# Variants of a nanobody designed against a toxin from candidate bacterial phyla

Target toxin (possibly a single domain): MGYSINFNVEKNQLLKESRGICFDDVINALERHMLVGNVGHPKQSKYPNQALFLIEIEAYIYVVPYVINKEKKEIYLKTVFPSRKYTKLYRRKE

Starting nanobody, numbered sequentially along the chain: ELQLVESGGGLVQAGGSLTVSCAASGRTISRFLLGWSRQAPGKERELVAGIDSGGSAYYADSVKGRFTISRDNAKNTLYLQMNSLKPEDTAMYYCAALRGLEFPELLNSLRSYWGQGTQVTVSG

Folding the sequences together gives this model.
Amino acid sequence: MGYSINFNVEKNQLLKESRGICFDDVINALERHMLVGNVGHPKQSKYPNQALFLIEIEAYIYVVPYVINKEKKEIYLKTVFPSRKYTKLYRRKE
Amino acid sequence: ELQLVESGGGLVQAGGSLTVSCAASGRTISRFLLGWSRQAPGKERELVAGIDSGGSAYYADSVKGRFTISRDNAKNTLYLQMNSLKPEDTAMYYCAALRGLEFPELLNSLRSYWGQGTQVTVSG
């Protein structure tokens, strides 16, 4: 019983046009074992079903906030953005 | 590269017990969600147990109360203790790992690392 991964299609196009990285790139990275972290929302008591995927694309770490819906078995991707902080922290040495 | 190798499978009588183990190599498991999935012939792979880095465990309803998942990060090993085994538990058991700290339910839904499996057969 797997979870589906969904996102807003219009947002996906805007991300592609404005940043060159979109949700399709996130899904491809997940399929290629480029998930380097999956961490809780900083205010997890307030947002218990939200978390962040940390994904490596071309040696840089991208943060992907998402919402999980356990009833519908759905992962909904909210956005994707690069992070210098996480790139320094998760820079691969192994 | 993270590599996972299961062991401990075999033939056991209904009502019996069995422990399967998963040895990890190449990377330490401390930052991984870990779990066990099983697949019987003609069925989809089912996540039966998961455990986060802090030791909090998830169990499928079909095994709750009978199976216990545990991890030993110092030995880089994951375990599944299976008690009160039923013929329905017959399956190939696979160890899974996913980098992260949240929602072990995602072990079957994302591109996890998987072992090759160990067969558990419960005769009845």

All structures and effects on binding described here were predicted by computation, not measured.

1. There was reason to expect that R27F+L106M+R111E made binding much weaker than in the starting design, which remained the parent. In the binder's third complementarity-determining loop (CDR3), Leu106 had packed against target Tyr3, Ile68 and Ile75, while Arg111 lay against target Glu31 and His33 and hydrogen-bonded to the Glu31 backbone. Binder Arg27, in CDR1, only grazed target Glu94. The variant could not be placed reliably, so repulsion between the new glutamate and Glu31 was only one possible cause.

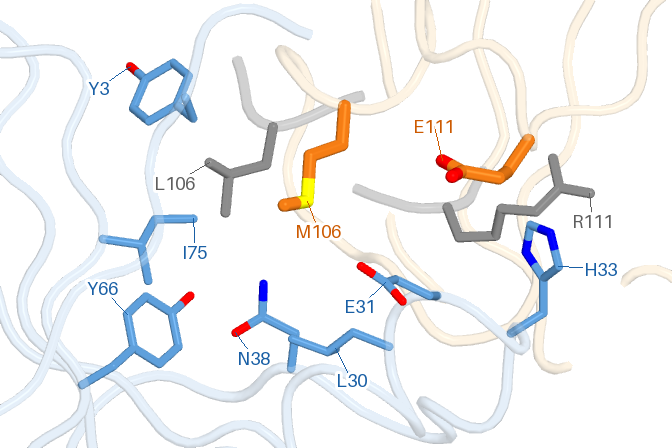
L106M+R111E near target Tyr3, Glu31, His33 and Ile75, with old side chains gray, new ones orange and target residues blue. These views use one predicted model apiece and draw its polar contacts as dashes; only those that persist from model to model count as bonds in the text.

2. Modeling suggested that E102D+R111G, versus the parent, greatly loosened binding. Binder Glu102 had formed backbone hydrogen bonds with target Asn38, packed along Val39 and Gly40 and hydrogen-bonded to Gln44. Aspartate has a shorter reach, and glycine removed the side chain that met target Glu31 and His33. Either could have mattered, but no dependable binding geometry emerged.

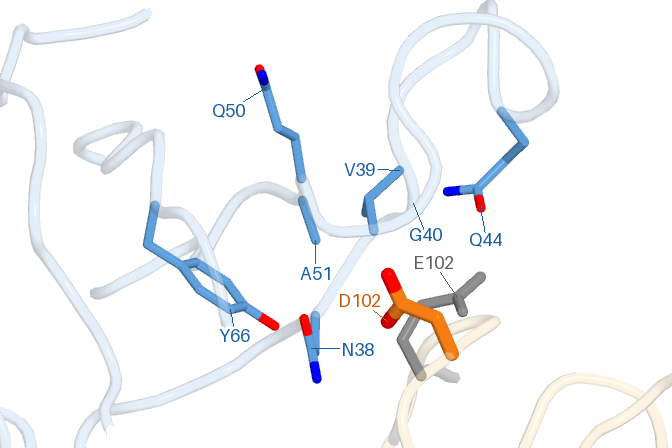
E102D beside target Asn38, Val39, Gly40 and Gln44.

3. With L110V+S112G installed, the nanobody was predicted to be an inferior binder, and its position on the target became uncertain. Binder Leu110 had rested on Phe53 in a target strand, whereas Ser112 only brushed target His33. The shorter valine may have fallen short of the aromatic ring, or glycine may have made CDR3 too flexible.

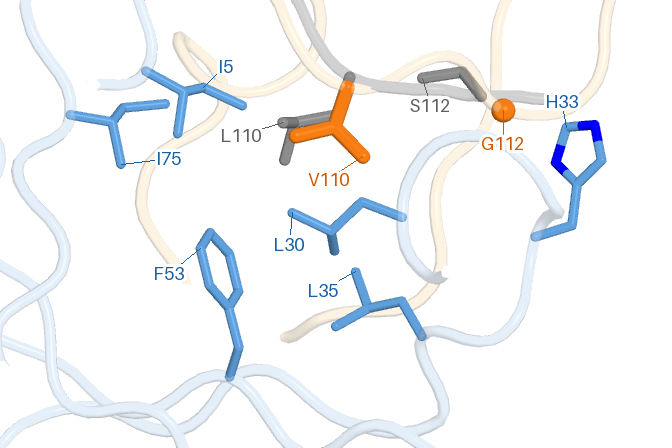
L110V+S112G with target Leu30, His33, Leu35 and Phe53.

4. E102I+R111K seemed, in the model, to enhance affinity, and this variant became the parent. Binder Ile102 gave up the hydrogen bonds to target Gln44 and the Asn38 backbone, but kept another backbone bond to Asn38 and packed against Asn38 and Val39. Binder Leu101 also gained contact with Val39. Binder Lys111 stayed against target Glu31 and His33, exchanging the bond to Glu31 for one between its own backbone and His33. Better nonpolar packing along the target strand was a plausible contributor, although neither change was tested alone.

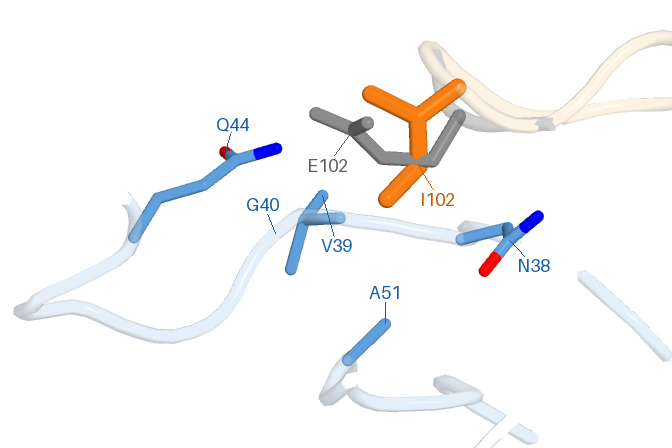
E102I alongside target Asn38, Val39, Gly40 and Gln44.

5. G100N+S109V, compared with the parent, was predicted to reduce affinity. Binder Gly100 had scarcely met the target, whereas Asn100 hydrogen-bonded to target Leu35, Val36 and Asn38. However, binder Leu101 lost its backbone pairing with Asn38 and its contact with Val39, and binder Arg99 stopped packing against Val36. Binder Val109 touched target Tyr3 and Ile5 but lacked serine's bond to the Tyr3 backbone. The asparagine's new bonds may have come at the expense of its neighbors' fit.

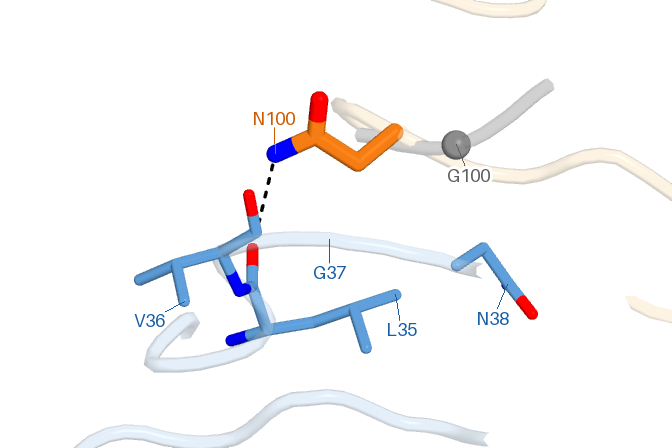
G100N next to target Leu35, Val36, Gly37 and Asn38.

6. The modeled complex bearing S112F was likely far looser than the parent's, and no trustworthy arrangement was found for it. Binder Ser112 had made only glancing contact with target His33, so lost contacts did not explain the result. An aromatic ring may have been too bulky for this part of CDR3.

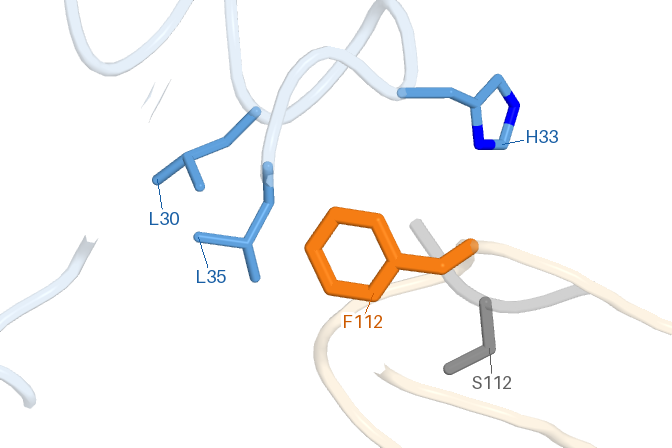
S112F near target Leu30, His33 and Leu35.

7. There was reason to expect that S109I made binding neither stronger nor weaker, and the parent was retained. Binder Ile109 still lay against target Tyr3, without serine's hydrogen bond or its contact with target Gly2. Some packing by binder Ile102, Phe103 and Leu106 also lapsed. The larger nonpolar surface against the tyrosine may have offset these losses.

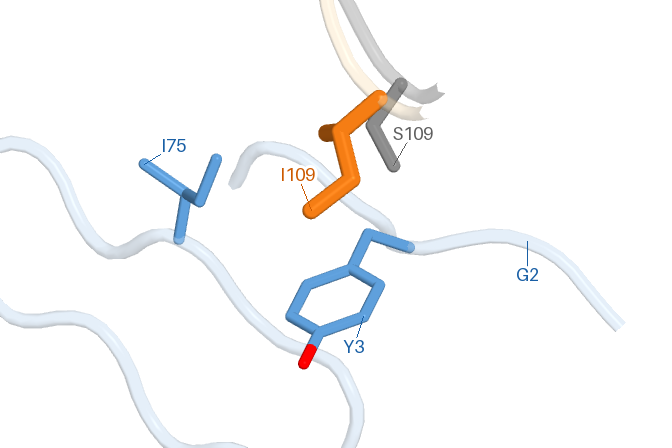
S109I with target Gly2, Tyr3 and Ile75.

8. The modeled complex suggested that K111Q did not appreciably change binding, and lysine was kept. Binder Gln111 reproduced both the packing against target Glu31 and His33 and the backbone hydrogen bond to His33. A positive charge therefore appeared dispensable here despite the nearby glutamate, since a long, neutral polar side chain served about equally well.

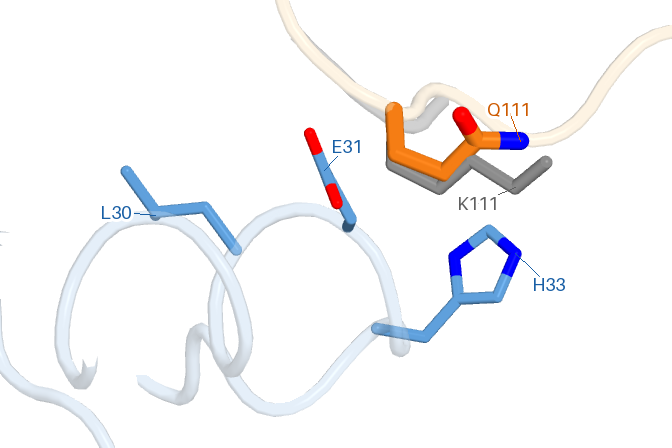
K111Q beside target Leu30, Glu31 and His33.

9. With L98W+L101R+K111V installed, the nanobody was predicted to be a far inferior binder. In the parent, binder Leu98 touched target Leu35, binder Leu101 ran along target Asn38 and Val39, and binder Lys111 met target Glu31 and His33. The changes introduced bulk, charge and a short branched side chain at these respective sites. Without a reliable model of the complex, their effects could not be separated.

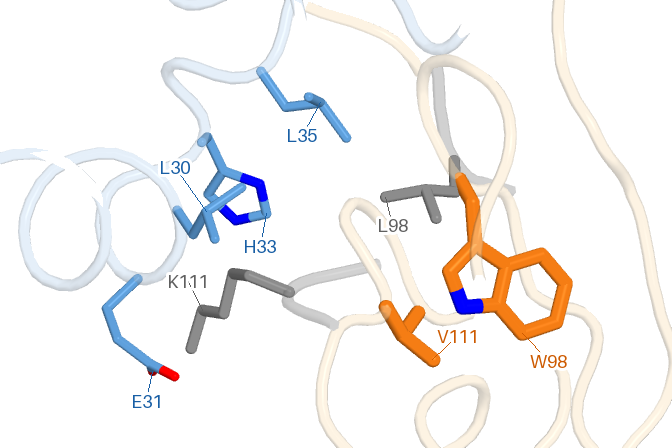
L98W+K111V laid onto the parent's pose, near target Glu31, His33 and Leu35.

10. L98H+F103R seemed to diminish predicted affinity sharply, leaving the binding mode unresolved. Binder Phe103 had nestled among target Asn49, Ala51, Tyr66, Ile68 and Lys70. Arginine would bring a positive charge to this partly nonpolar patch, close to the lysine, while histidine would offer target Leu35 a more polar partner than leucine. Both were plausible penalties.

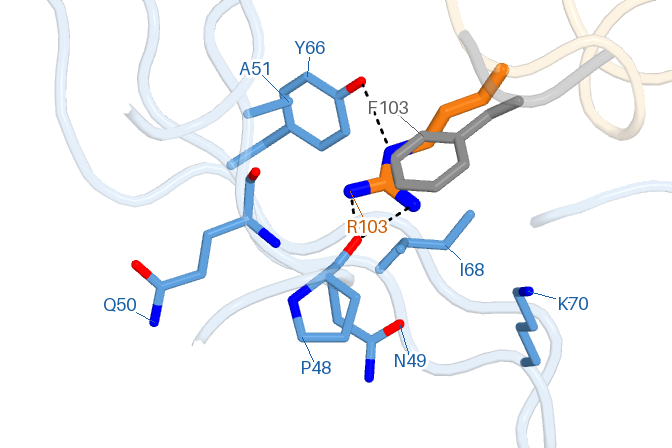
F103R among target Asn49, Ala51, Tyr66, Ile68 and Lys70.

11. L98H+K111D, compared with the parent, was predicted to reduce affinity greatly, again without a credible placement. Histidine once more replaced the leucine facing target Leu35, and aspartate put a short acidic side chain where lysine had met target Glu31 and His33. Charge repulsion would agree with round 1, but in both rounds the acid came with other changes.

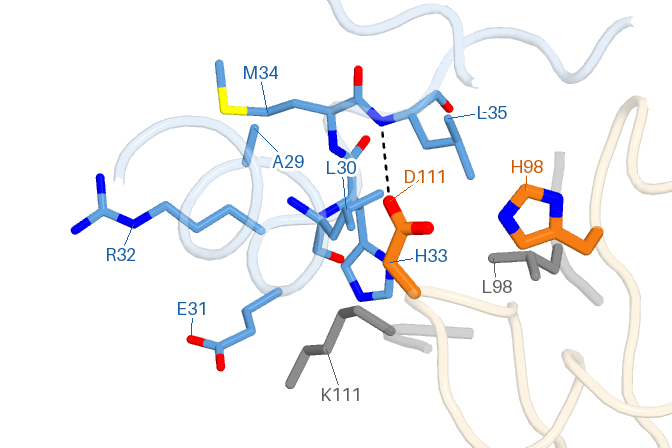
L98H+K111D with target Glu31, His33 and Leu35.

12. The computed complex bearing R99P was likely tighter than the parent's, and the change was carried forward. Binder Arg99 had packed against target Val36 and hydrogen-bonded to its backbone. Pro99 gave up that bond but contacted both Leu35 and Val36. Its compact nonpolar ring probably suited these aliphatic target residues, and its restricted backbone may have helped hold CDR3 in shape.

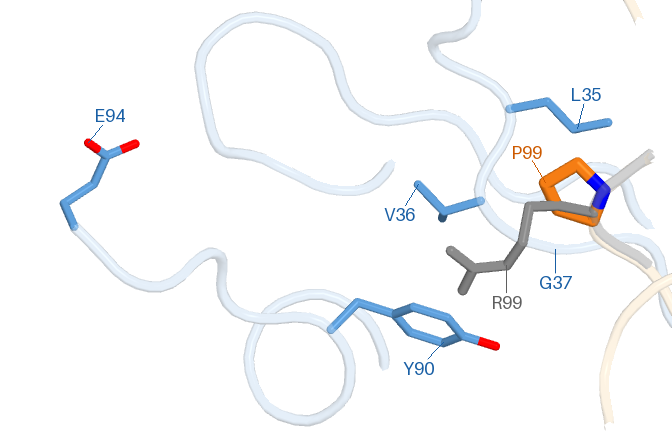
R99P next to target Leu35, Val36 and Gly37.

13. There was reason to expect that S53T+I102R made binding weaker. Binder position 53, in CDR2, had no consistent target contact with either residue. Binder Arg102 added hydrogen bonds to target Gln44 and the backbones of Asn38 and Pro48, but lost isoleucine's packing against Asn38 and Val39. Binder Glu105 also ceased packing against target Lys70. The added polar bonds, which compete with water, may not have repaid the lost packing.

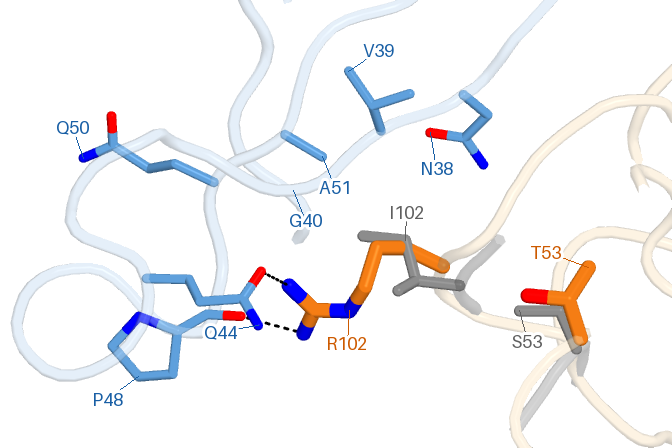
S53T+I102R, shown with target Asn38, Val39, Gln44 and Pro48.

14. The modeled complex suggested that S112K, versus the parent, greatly loosened binding. Like serine, binder Lys112 only skimmed target His33, but the adjacent binder Lys111 lost its backbone hydrogen bond to that histidine. Together with round 6, this implied that a large side chain at position 112 disturbed the loop, even though the position contributed little direct contact.

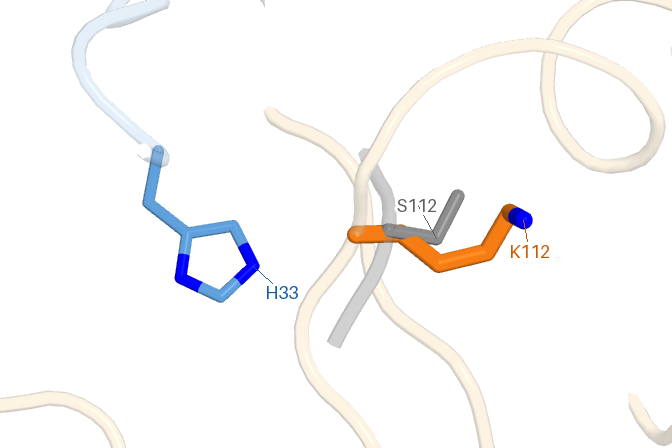
S112K beside target His33.

15. With L101D+F103N+S109I installed, the nanobody was predicted to be a superior binder, and it became the parent. Binder Asp101 preserved the backbone pairing with target Asn38 while losing contact with Val39. Binder Asn103 replaced broad aromatic packing with a hydrogen bond to target Tyr66, and binder Ile109 rested on target Tyr3. Binder Glu105 gained contact with target Ile68, as binder Leu106 withdrew from Ile68 and Tyr3. Because S109I had been neutral in round 7, the gain probably involved one or both of the other changes, though the contacts did not fully explain it.

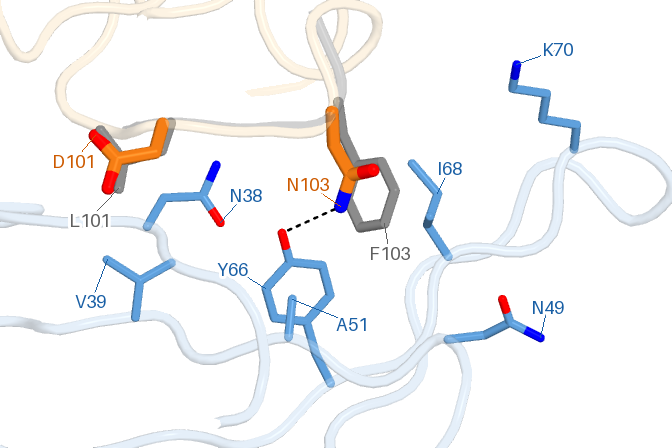
L101D+F103N near target Asn38, Val39, Tyr66 and Ile68.

16. The reversion I109S seemed to leave computed affinity intact, and the parent kept isoleucine. Binder Ser109 recovered its contact with target Gly2 and its bond to the Tyr3 backbone, and binder Leu106 again reached target Tyr3 and Ile68. These restored contacts brought no clear benefit, supporting the view that the preceding gain arose at positions 101, 103 or both.

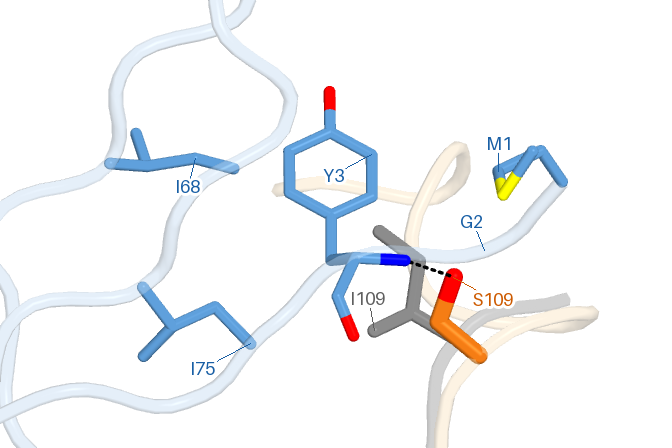
I109S with target Gly2, Tyr3 and Ile68.

17. N108E+K111H+Y113R, compared with the parent, was predicted to reduce affinity severely. Binder Glu108 retained little of asparagine's contact with target Met1, and binder His111 no longer engaged target Glu31 or His33. Binder Arg113 formed a backbone hydrogen bond to His33 in place of tyrosine's packing. Binder Asp101 also lost its pairing with target Asn38, suggesting a wider shift of CDR3 that new packing elsewhere did not offset.

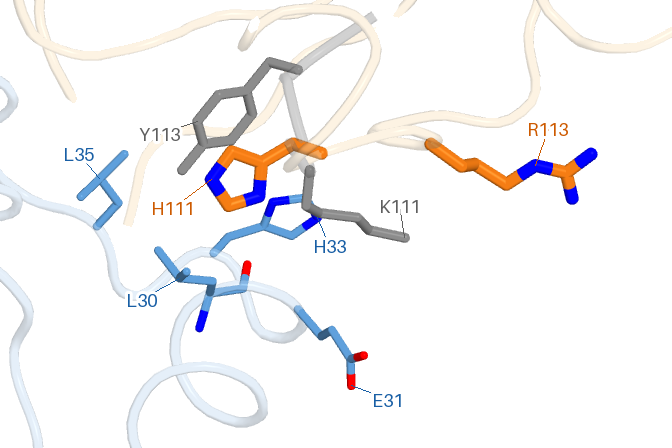
K111H+Y113R around target Glu31, His33 and Leu35.

18. The modeled complex bearing G100D+I102F+K111R was likely much looser than the parent's. Binder Asp100 hydrogen-bonded to the target Asn38 backbone, while binder Asp101 lost its own bond there. Binder Phe102 extended its packing to target Gly40 and Ala51, and binder Arg111 kept the bond to target His33 but not the packing against Glu31 and His33. As in round 5, replacing Gly100 coincided with broken backbone pairing at the next residue, although neither round isolated that change.

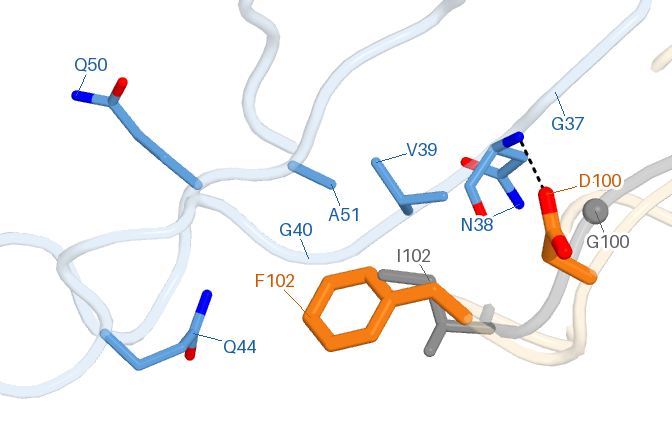
G100D+I102F along target Asn38, Val39, Gly40 and Ala51.

19. There was reason to expect that R27N+L106I made binding much weaker, and the parent stood. Binder position 27 had no persistent target contact before or after. Binder Leu106 had packed against target Phe53 and Ile75, whereas Ile106 touched target Asn38 instead, and binder Glu105 lost contact with target Ile68. Branching closer to the backbone may have kept isoleucine out of this hydrophobic patch, though an indirect effect of R27N was not excluded.

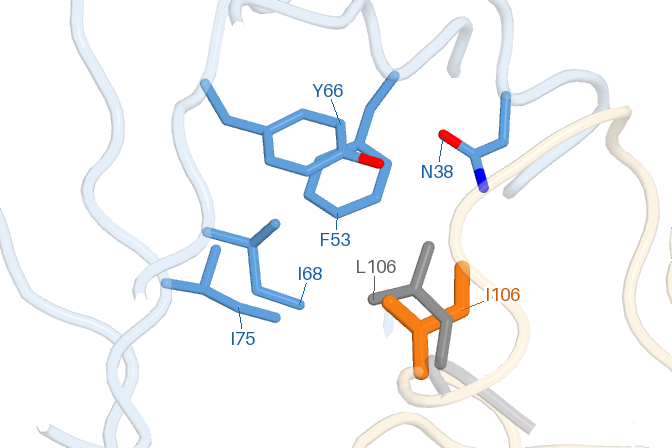
L106I among target Asn38, Phe53, Ile68 and Ile75.

The best design carried R99P+L101D+E102I+F103N+S109I+R111K, accumulated in rounds 4, 12 and 15. Its interface was modeled with confidence, and it was predicted to bind far better than the starting nanobody.

Final sequence: ELQLVESGGGLVQAGGSLTVSCAASGRTISRFLLGWSRQAPGKERELVAGIDSGGSAYYADSVKGRFTISRDNAKNTLYLQMNSLKPEDTAMYYCAALPGDINPELLNILKSYWGQGTQVTVSG

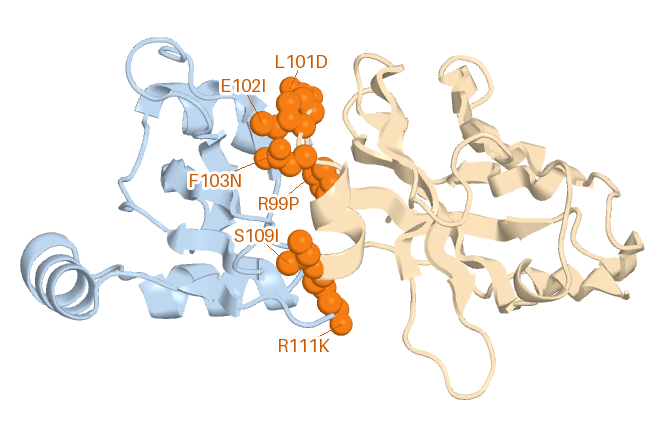
The whole final complex, with the target pale blue, the binder pale orange and side chains that differ from the start as orange spheres.

The predictions favored an interface carried by CDR3, with binder residues 98 to 102 following the target from Leu35 to Val39. Proline at 99 was the only improvement shown by a single change. The preferred segment also held leucine at 98, glycine at 100 and isoleucine at 102, with the backbone of Asp101 paired to target Asn38. Every variant seen to lose that pairing fared worse, even when it gained other contacts.

Further along, the favored design placed binder Leu106 and Leu110 on the hydrophobic surface formed by target Leu30, Phe53 and Ile75. Polar contacts lay alongside: binder Asn103 hydrogen-bonded to target Tyr66, and binder Glu105 formed a salt bridge with target Lys70. Binder Asn108 met target Met1, and either serine or isoleucine suited position 109 against target Tyr3. Around target His33, the models preferred lysine or glutamine at binder position 111, a small serine at 112 and tyrosine at 113.

The clearest feature to avoid was a large side chain at 112. With less certainty, because the changes came in combination, the predictions also disfavored acidic or short residues at 111, replacement of Gly100 or Leu98, arginine at 102 or 103, and even conservative substitutes for Leu106 and Leu110.